Q: The target is 16S rRNA (guanine(966)-N(2))-methyltransferase RsmD from Eubacteriales.

Target sequence: MRVISGSARNRKLKVPAGQLVRPTSDRVKEALFNIISTRVEGSYILDLFAGSGSIGIEALSRGADKAVFIESNHRHASIIEENLKTCGFDLDVRLIRTKVSDGLRILYAEGVAFDLIFLDPPYMKDSVVATLADISRYHLLKENGLVIVESSKRDSMPQIVEDLQLLRVEKYGDTTLSFYGKLKYRSDY

Starting minibinder: GMSEEEIKERAEKKAKELEELLKIAEELAKEIPGDERAGYAIRWAKYLFRDLEAKKARGKKISLPFLQSIEAAYERMGEVIEDLKRKIEEKKKQ

Backbone model:
Amino acid sequence: MRVISGSARNRKLKVPAGQLVRPTSDRVKEALFNIISTRVEGSYILDLFAGSGSIGIEALSRGADKAVFIESNHRHASIIEENLKTCGFDLDVRLIRTKVSDGLRILYAEGVAFDLIFLDPPYMKDSVVATLADISRYHLLKENGLVIVESSKRDSMPQIVEDLQLLRVEKYGDTTLSFYGKLKYRSDY
Amino acid sequence: GMSEEEIKERAEKKAKELEELLKIAEELAKEIPGDERAGYAIRWAKYLFRDLEAKKARGKKISLPFLQSIEAAYERMGEVIEDLKRKIEEKKKQ
Repeated sequence: MRVISGSARNRKLKVPAGQLVRPTSDRVKEALFNIISTRVEGSYILDLFAGSGSIGIEALSRGADKAVFIESNHRHASIIEENLKTCGFDLDVRLIRTKVSDGLRILYAEGVAFDLIFLDPPYMKDSVVATLADISRYHLLKENGLVIVESSKRDSMPQIVEDLQLLRVEKYGDTTLSFYGKLKYRSDY
Repeated sequence: GMSEEEIKERAEKKAKELEELLKIAEELAKEIPGDERAGYAIRWAKYLFRDLEAKKARGKKISLPFLQSIEAAYERMGEVIEDLKRKIEEKKKQ
């Protein structure tokens, strides 16, 4: 796996071993960033269930202003740190070594909000609903922001959770990208 | 659009305006302890100030999304102040 575009283009990313983490394919990552291309520069990024950090690192390479990664697995967190160092990202990043639920509470206490939130939970529907609810309740998404959920095509995705509405769905083989935004605004995505 | 310098100037100007509202909101929030709207707005404004100072210290570009965040925080703080004033007046009538 490697960074596709931007300041760290072609840097190789270390990926976690094992079946609990499936890194986003370069095809799906390229498609995602084509869809959100105009939203990345200068943005605040939250990468949940980060694994190798591939999505957040790609955003940083393409000009994101800041990225926060949440990863509870010690080895995966060390891989994220190594990948960030390899790509030269050290001043605009934060790695929170907790479960997603705990990390979201920390961010709520700090008052930060994000333009783009990436969500790729290893196991599924109930975790997605709970995480989207926390994102809404903790005010973690800016008014015009997007939450992007990567899932299997077999997984059903909620239409609405709290103030977040499903706006767009894209399918790439067995992988689905679901885009959520705030109910008050219709996103052009 | 706006040049980098125009974005920086507007962000710094709006941040000063937001700082003035923050002072007012913090005083009013003392009268309504634990108000979540006010608490979040105050924390977000403080986060933006810290981030702006860090950007200035590093000579880092101030982005249009960052300016928009300051502008949105300013508007929200204004709403919070009016909401707090209303709640304080209602509390006086009890």

A: The structures and binding effects here are all model predictions, and experiments might show something different.

Q: The first trial is S69D, in the binder's third helix. How does it fare?

A: It ranks higher and becomes the working design. Serine hydrogen-bonds to the target's K142, whereas aspartate rests against that lysine and forms a salt bridge. The charge pairing probably explains the gain, which comes even though the binder's W44 loses its packing against the target's Y44, V112 and K142.

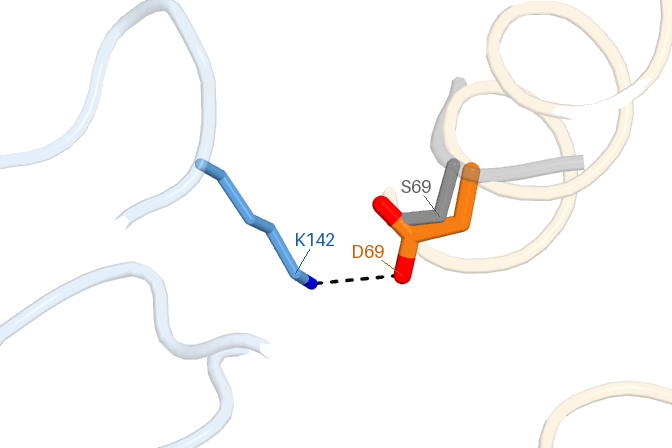
S69D beside the target's K142, with the old side chain in gray, the new one in orange and the target in blue. Only one of the repeated predictions is pictured each time, with dashes for its possible hydrogen bonds; the text goes by what most predictions agree on, which may be fewer bonds.

Q: What does F49L do in the second helix?

A: The ranking is essentially unchanged, so F49 stays. Neither side chain keeps a steady contact with the target, which may be why a smaller hydrophobic residue is tolerated. Elsewhere, the binder's F66 settles against the target's Y44, to no evident benefit.

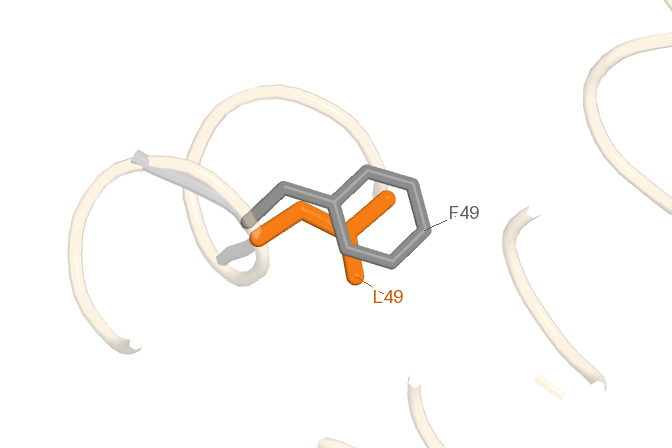
F49L, with no target residue near enough to be drawn.

Q: And R50S, one position along?

A: That ranks lower and is dropped. Arginine donates a hydrogen bond to the backbone of the target's E110, while serine makes no lasting contact. It is probably too short to span the gap.

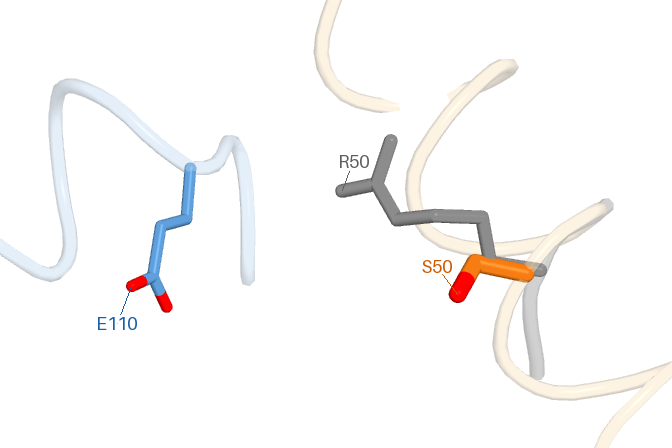
R50S with the target's E110.

Q: How about E36S, earlier in the same helix?

A: It comes out about level, and the working design keeps E36. Serine gives up the glutamate's hydrogen bond to the target's Y108, so that bond seems to contribute little.

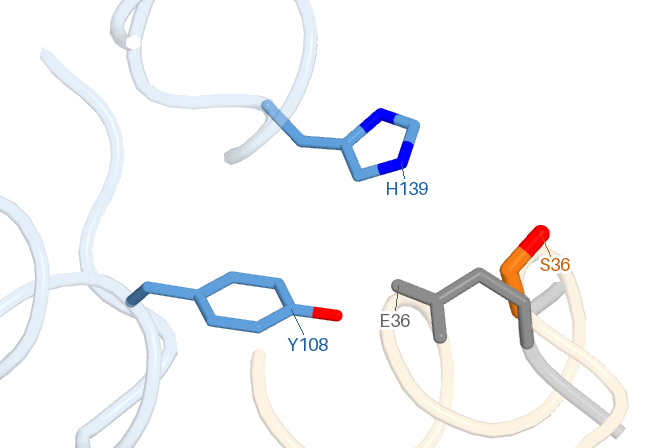
E36S with the target's Y108 and H139.

Q: What happens with D51Y, also in the second helix?

A: The design ranks far lower, and D51 is retained. Despite lying near the target's negative D65, aspartate hydrogen-bonds to the target's Y44 and forms a salt bridge with its K66. The tyrosine variant cannot be placed on the target with confidence, so its contacts are unknown. Losing the charge and adding a bulky ring could both be responsible.

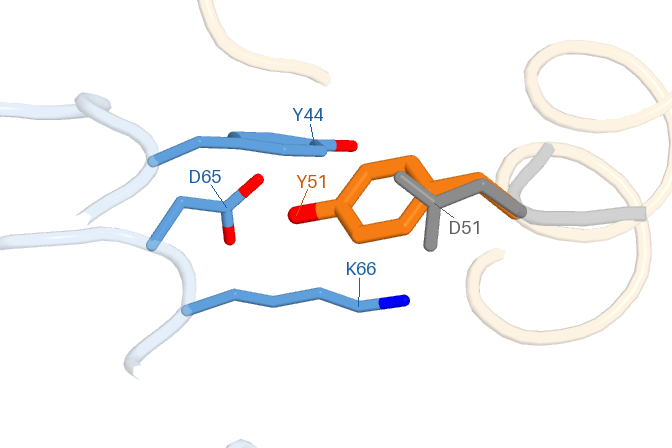
D51Y laid onto the earlier design's pose, with the target's Y44, D65 and K66.

Q: Where does F66Y, in the third helix, end up?

A: Far lower in the ranking, so phenylalanine stays. Both rings only graze the target's Y44, and the contacts do not explain the drop. The added hydroxyl might disturb the binder's own packing, but that is a guess.

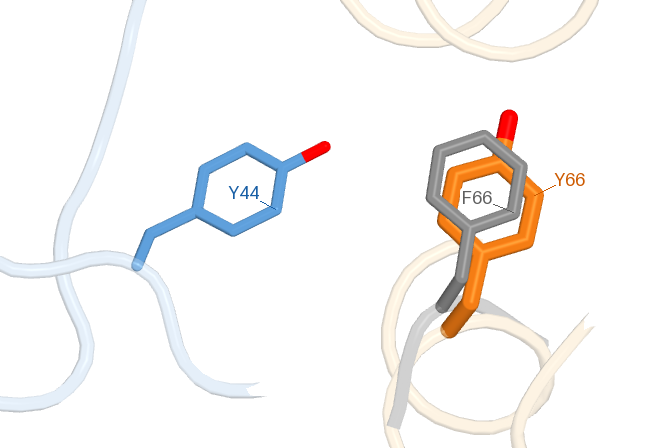
F66Y with the target's Y44.

Q: What about R58S, toward the end of the second helix?

A: This trial ranks far lower and is set aside. Arginine lies against the target's L91 and forms a salt bridge with its D92, combining a long, partly hydrophobic stem with a charged tip. Serine offers neither and loses both contacts, which likely accounts for the fall.

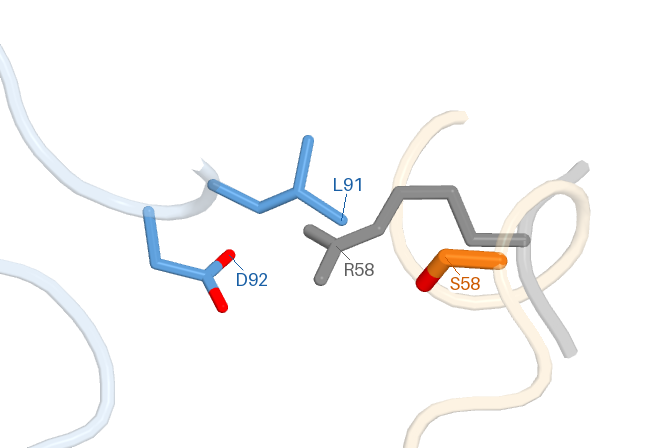
R58S with the target's L91 and D92.

Q: How does A54E, a helical turn back, compare?

A: It ranks higher and joins S69D in the working design. Alanine has no steady partner, but glutamate reaches the target's K66 and forms a salt bridge, placing a second acid there alongside the binder's D51. This appears to outweigh the loss of a hydrogen bond from the binder's Y47 to the same lysine.

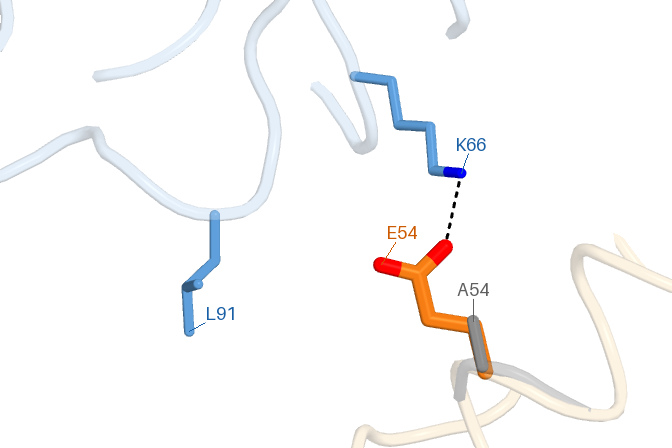
A54E with the target's K66 and L91.

Q: What comes of R58K?

A: It ranks far lower, leaving arginine in place. Lysine keeps the positive charge, yet it only brushes the target's L91 and misses the salt bridge with D92. A new bridge between the binder's R76 and the target's E143 does not make up for it. Together with the serine result, this suggests that arginine's reach and broad guanidinium group matter beyond charge alone.

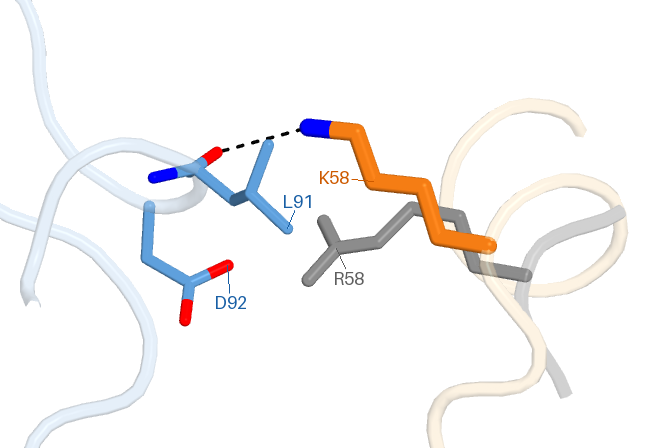
R58K with the target's L91 and D92.

Q: The next trial combines W44R in the second helix with S63F in the loop after it. What is the result?

A: The pair ranks higher, and both mutations are carried forward. The binder's W44 only skims the target's G111 and A113, whereas arginine hydrogen-bonds to the G111 backbone, though it sits near the like-charged K142. The binder's S63 has just a glancing contact with the target's G42, while phenylalanine spreads across E41, G42 and D65. Glycine has no side chain, which may leave room for a flat ring.

Other contacts shift too. The binder's Y40 now packs against the target's Y108, K55 gains a hydrogen bond to the target's Y44, and D51 is no longer close to the target's D65. The binder's R43 trades one hydrogen bond to Y108 for one to the A109 backbone. Neither mutation is tried alone, so the credit cannot be divided.

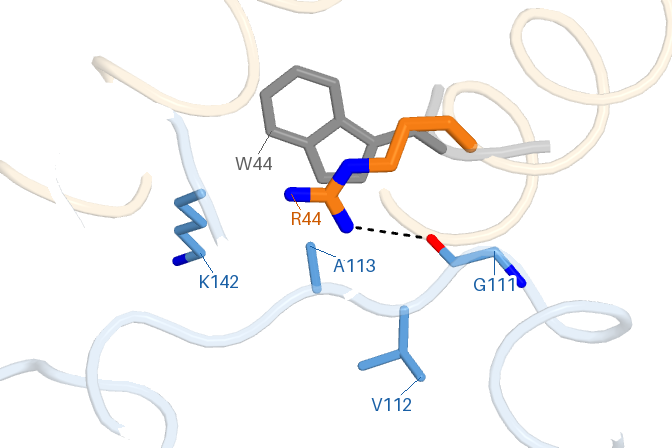
W44R with the target's G111, V112, A113 and K142.

Q: And R43F, in the second helix?

A: The working design stands, because this ranks far lower. Arginine hydrogen-bonds to the backbone of the target's Y108 and A109 and leans on A109. Phenylalanine cannot donate such bonds and rests on the target's G111 instead. The binder's E36 and Y40 also lose hold of Y108, so the whole patch seems to loosen, although the binder's R76 gains a salt bridge to the target's E143.

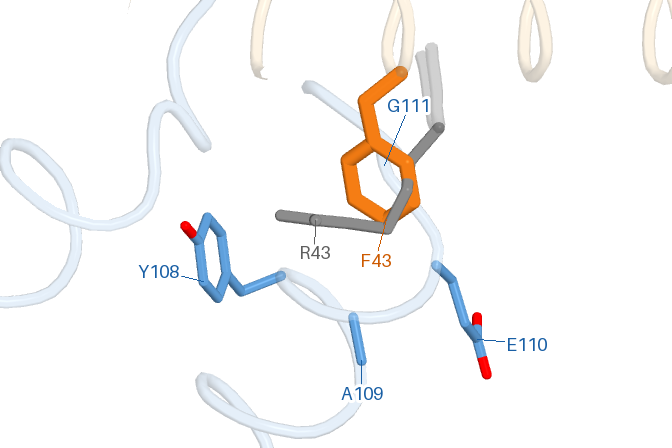
R43F with the target's Y108, A109, E110 and G111.

Q: How do R58K and F63Y do together?

A: They rank lower, and neither is kept. Tyrosine covers the target's E41, G42 and D65 as phenylalanine does, while lysine loses arginine's contacts with the target's L91 and D92. Since R58K is harmful alone in the earlier design, it is the likelier cause, but the tyrosine's own effect is not isolated.

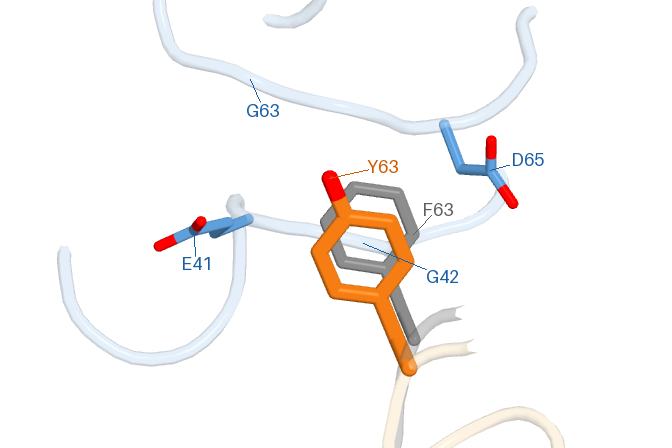
F63Y with the target's E41, G42, G63 and D65.

Q: What does E54Y bring?

A: No real movement in the ranking, so glutamate remains. Tyrosine exchanges the salt bridge with the target's K66 for a hydrogen bond to its L91 backbone. Meanwhile, the binder's R58 loses its bridge to D92, and its K60 loses a bond to the D65 backbone. Position 54 seems to accept different polar contacts, and the R58 salt bridge alone may not explain why arginine matters there.

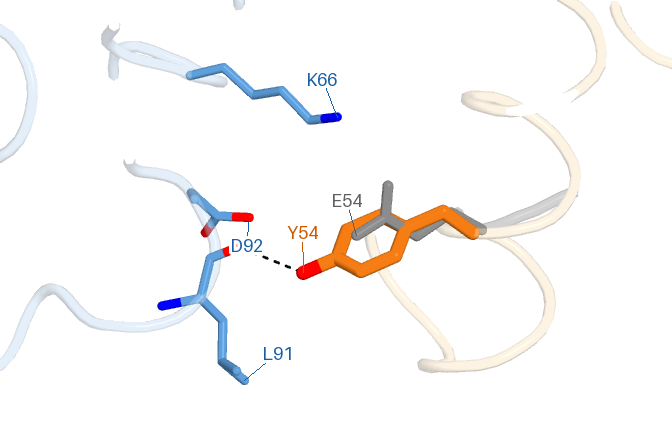
E54Y with the target's K66, L91 and D92.

Q: What about K61R, in the loop between the second and third helices?

A: The two designs rank about the same, and K61 stays. Either side chain forms a salt bridge with the target's E41, so a positive charge on a flexible arm appears sufficient.

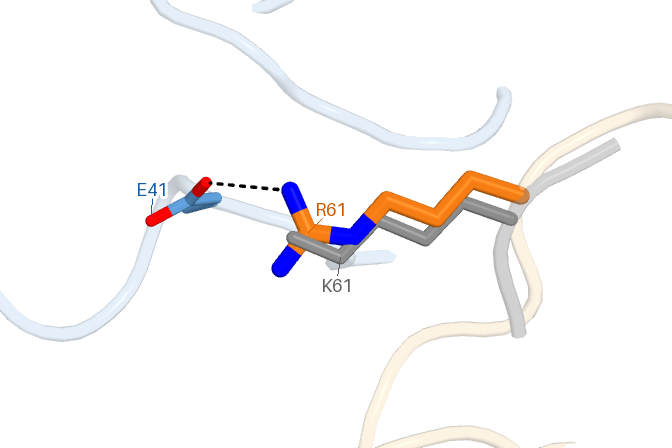
K61R with the target's E41.

Q: And K60R, next door?

A: It ranks level with the working design and is not adopted. Both residues form salt bridges with the target's D65 and D92 and hydrogen-bond to the D65 backbone. Arginine adds packing against D92, but the binder's R58 swaps its bridge to that aspartate for a hydrogen bond to the target's L91 backbone. These changes may roughly cancel.

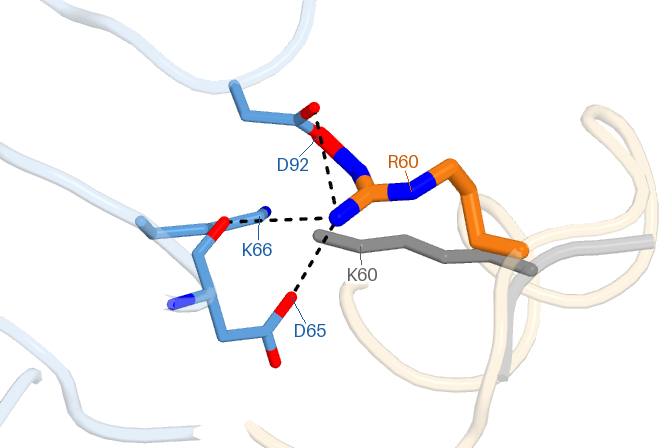
K60R with the target's D65, K66 and D92.

Q: How does R43H fare when paired with K55S, both in the second helix?

A: This combination ranks far lower and is discarded. Histidine keeps a hydrogen bond to the target's A109 backbone but loses arginine's bond to Y108 and its packing on A109. The binder's E36 also lets go of Y108. At position 55, serine escapes lysine's closeness to the target's positive K66, but forfeits a hydrogen bond to the target's Y44 and a salt bridge with its D65. Either mutation, or both, could cause the drop.

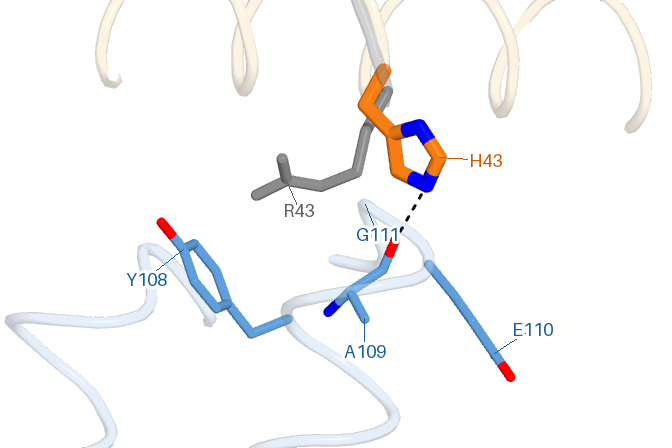
R43H with the target's Y108, A109, E110 and G111.

Q: Which design is best overall?

A: The one carrying W44R, A54E, S63F and S69D. It ranks far higher than the starting design, and its interface is predicted with confidence.

Final sequence: GMSEEEIKERAEKKAKELEELLKIAEELAKEIPGDERAGYAIRRAKYLFRDLEEKKARGKKIFLPFLQDIEAAYERMGEVIEDLKRKIEEKKKQ

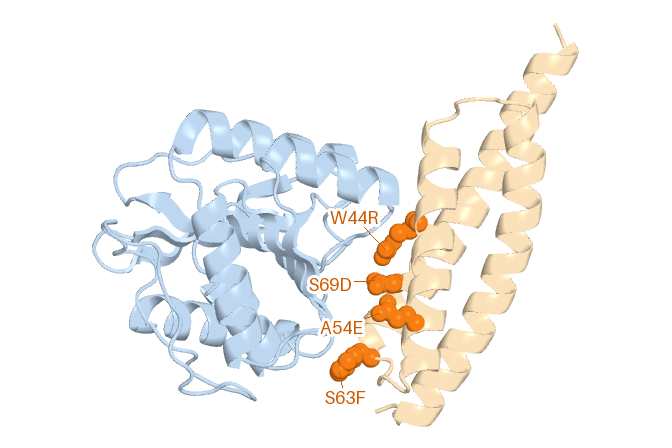
The whole final complex, with the target in pale blue, the binder in pale orange and the side chains that differ from the start as orange spheres.

Q: What does this target want from a binder?

A: The predictions favor a second helix and adjoining loop whose charges complement the target's. Acids at binder positions 51 and 54 meet the target's K66, though 54 also accepts tyrosine, and an aspartate at 69 meets its K142. Positive side chains at 55, 60 and 61 serve the target's acidic D65, D92 and E41, with lysine or arginine equally suitable at 60 and 61.

Arginine is preferred at 58, against the target's L91 and D92, and at 43 and 50, where it can bond to the target's backbone from Y108 to E110. Arginine at 44 and phenylalanine at 63 are favored as a pair. The binder's Y40 and Y47 supply aromatic packing, around the target's H139 and Y44 respectively, though neither is varied. Positions 36 and 49 tolerate the smaller residues tried.

The predictions argue against serine at 50, serine or lysine at 58, phenylalanine at 43, and tyrosine at 51 or 66, as well as histidine at 43 combined with serine at 55.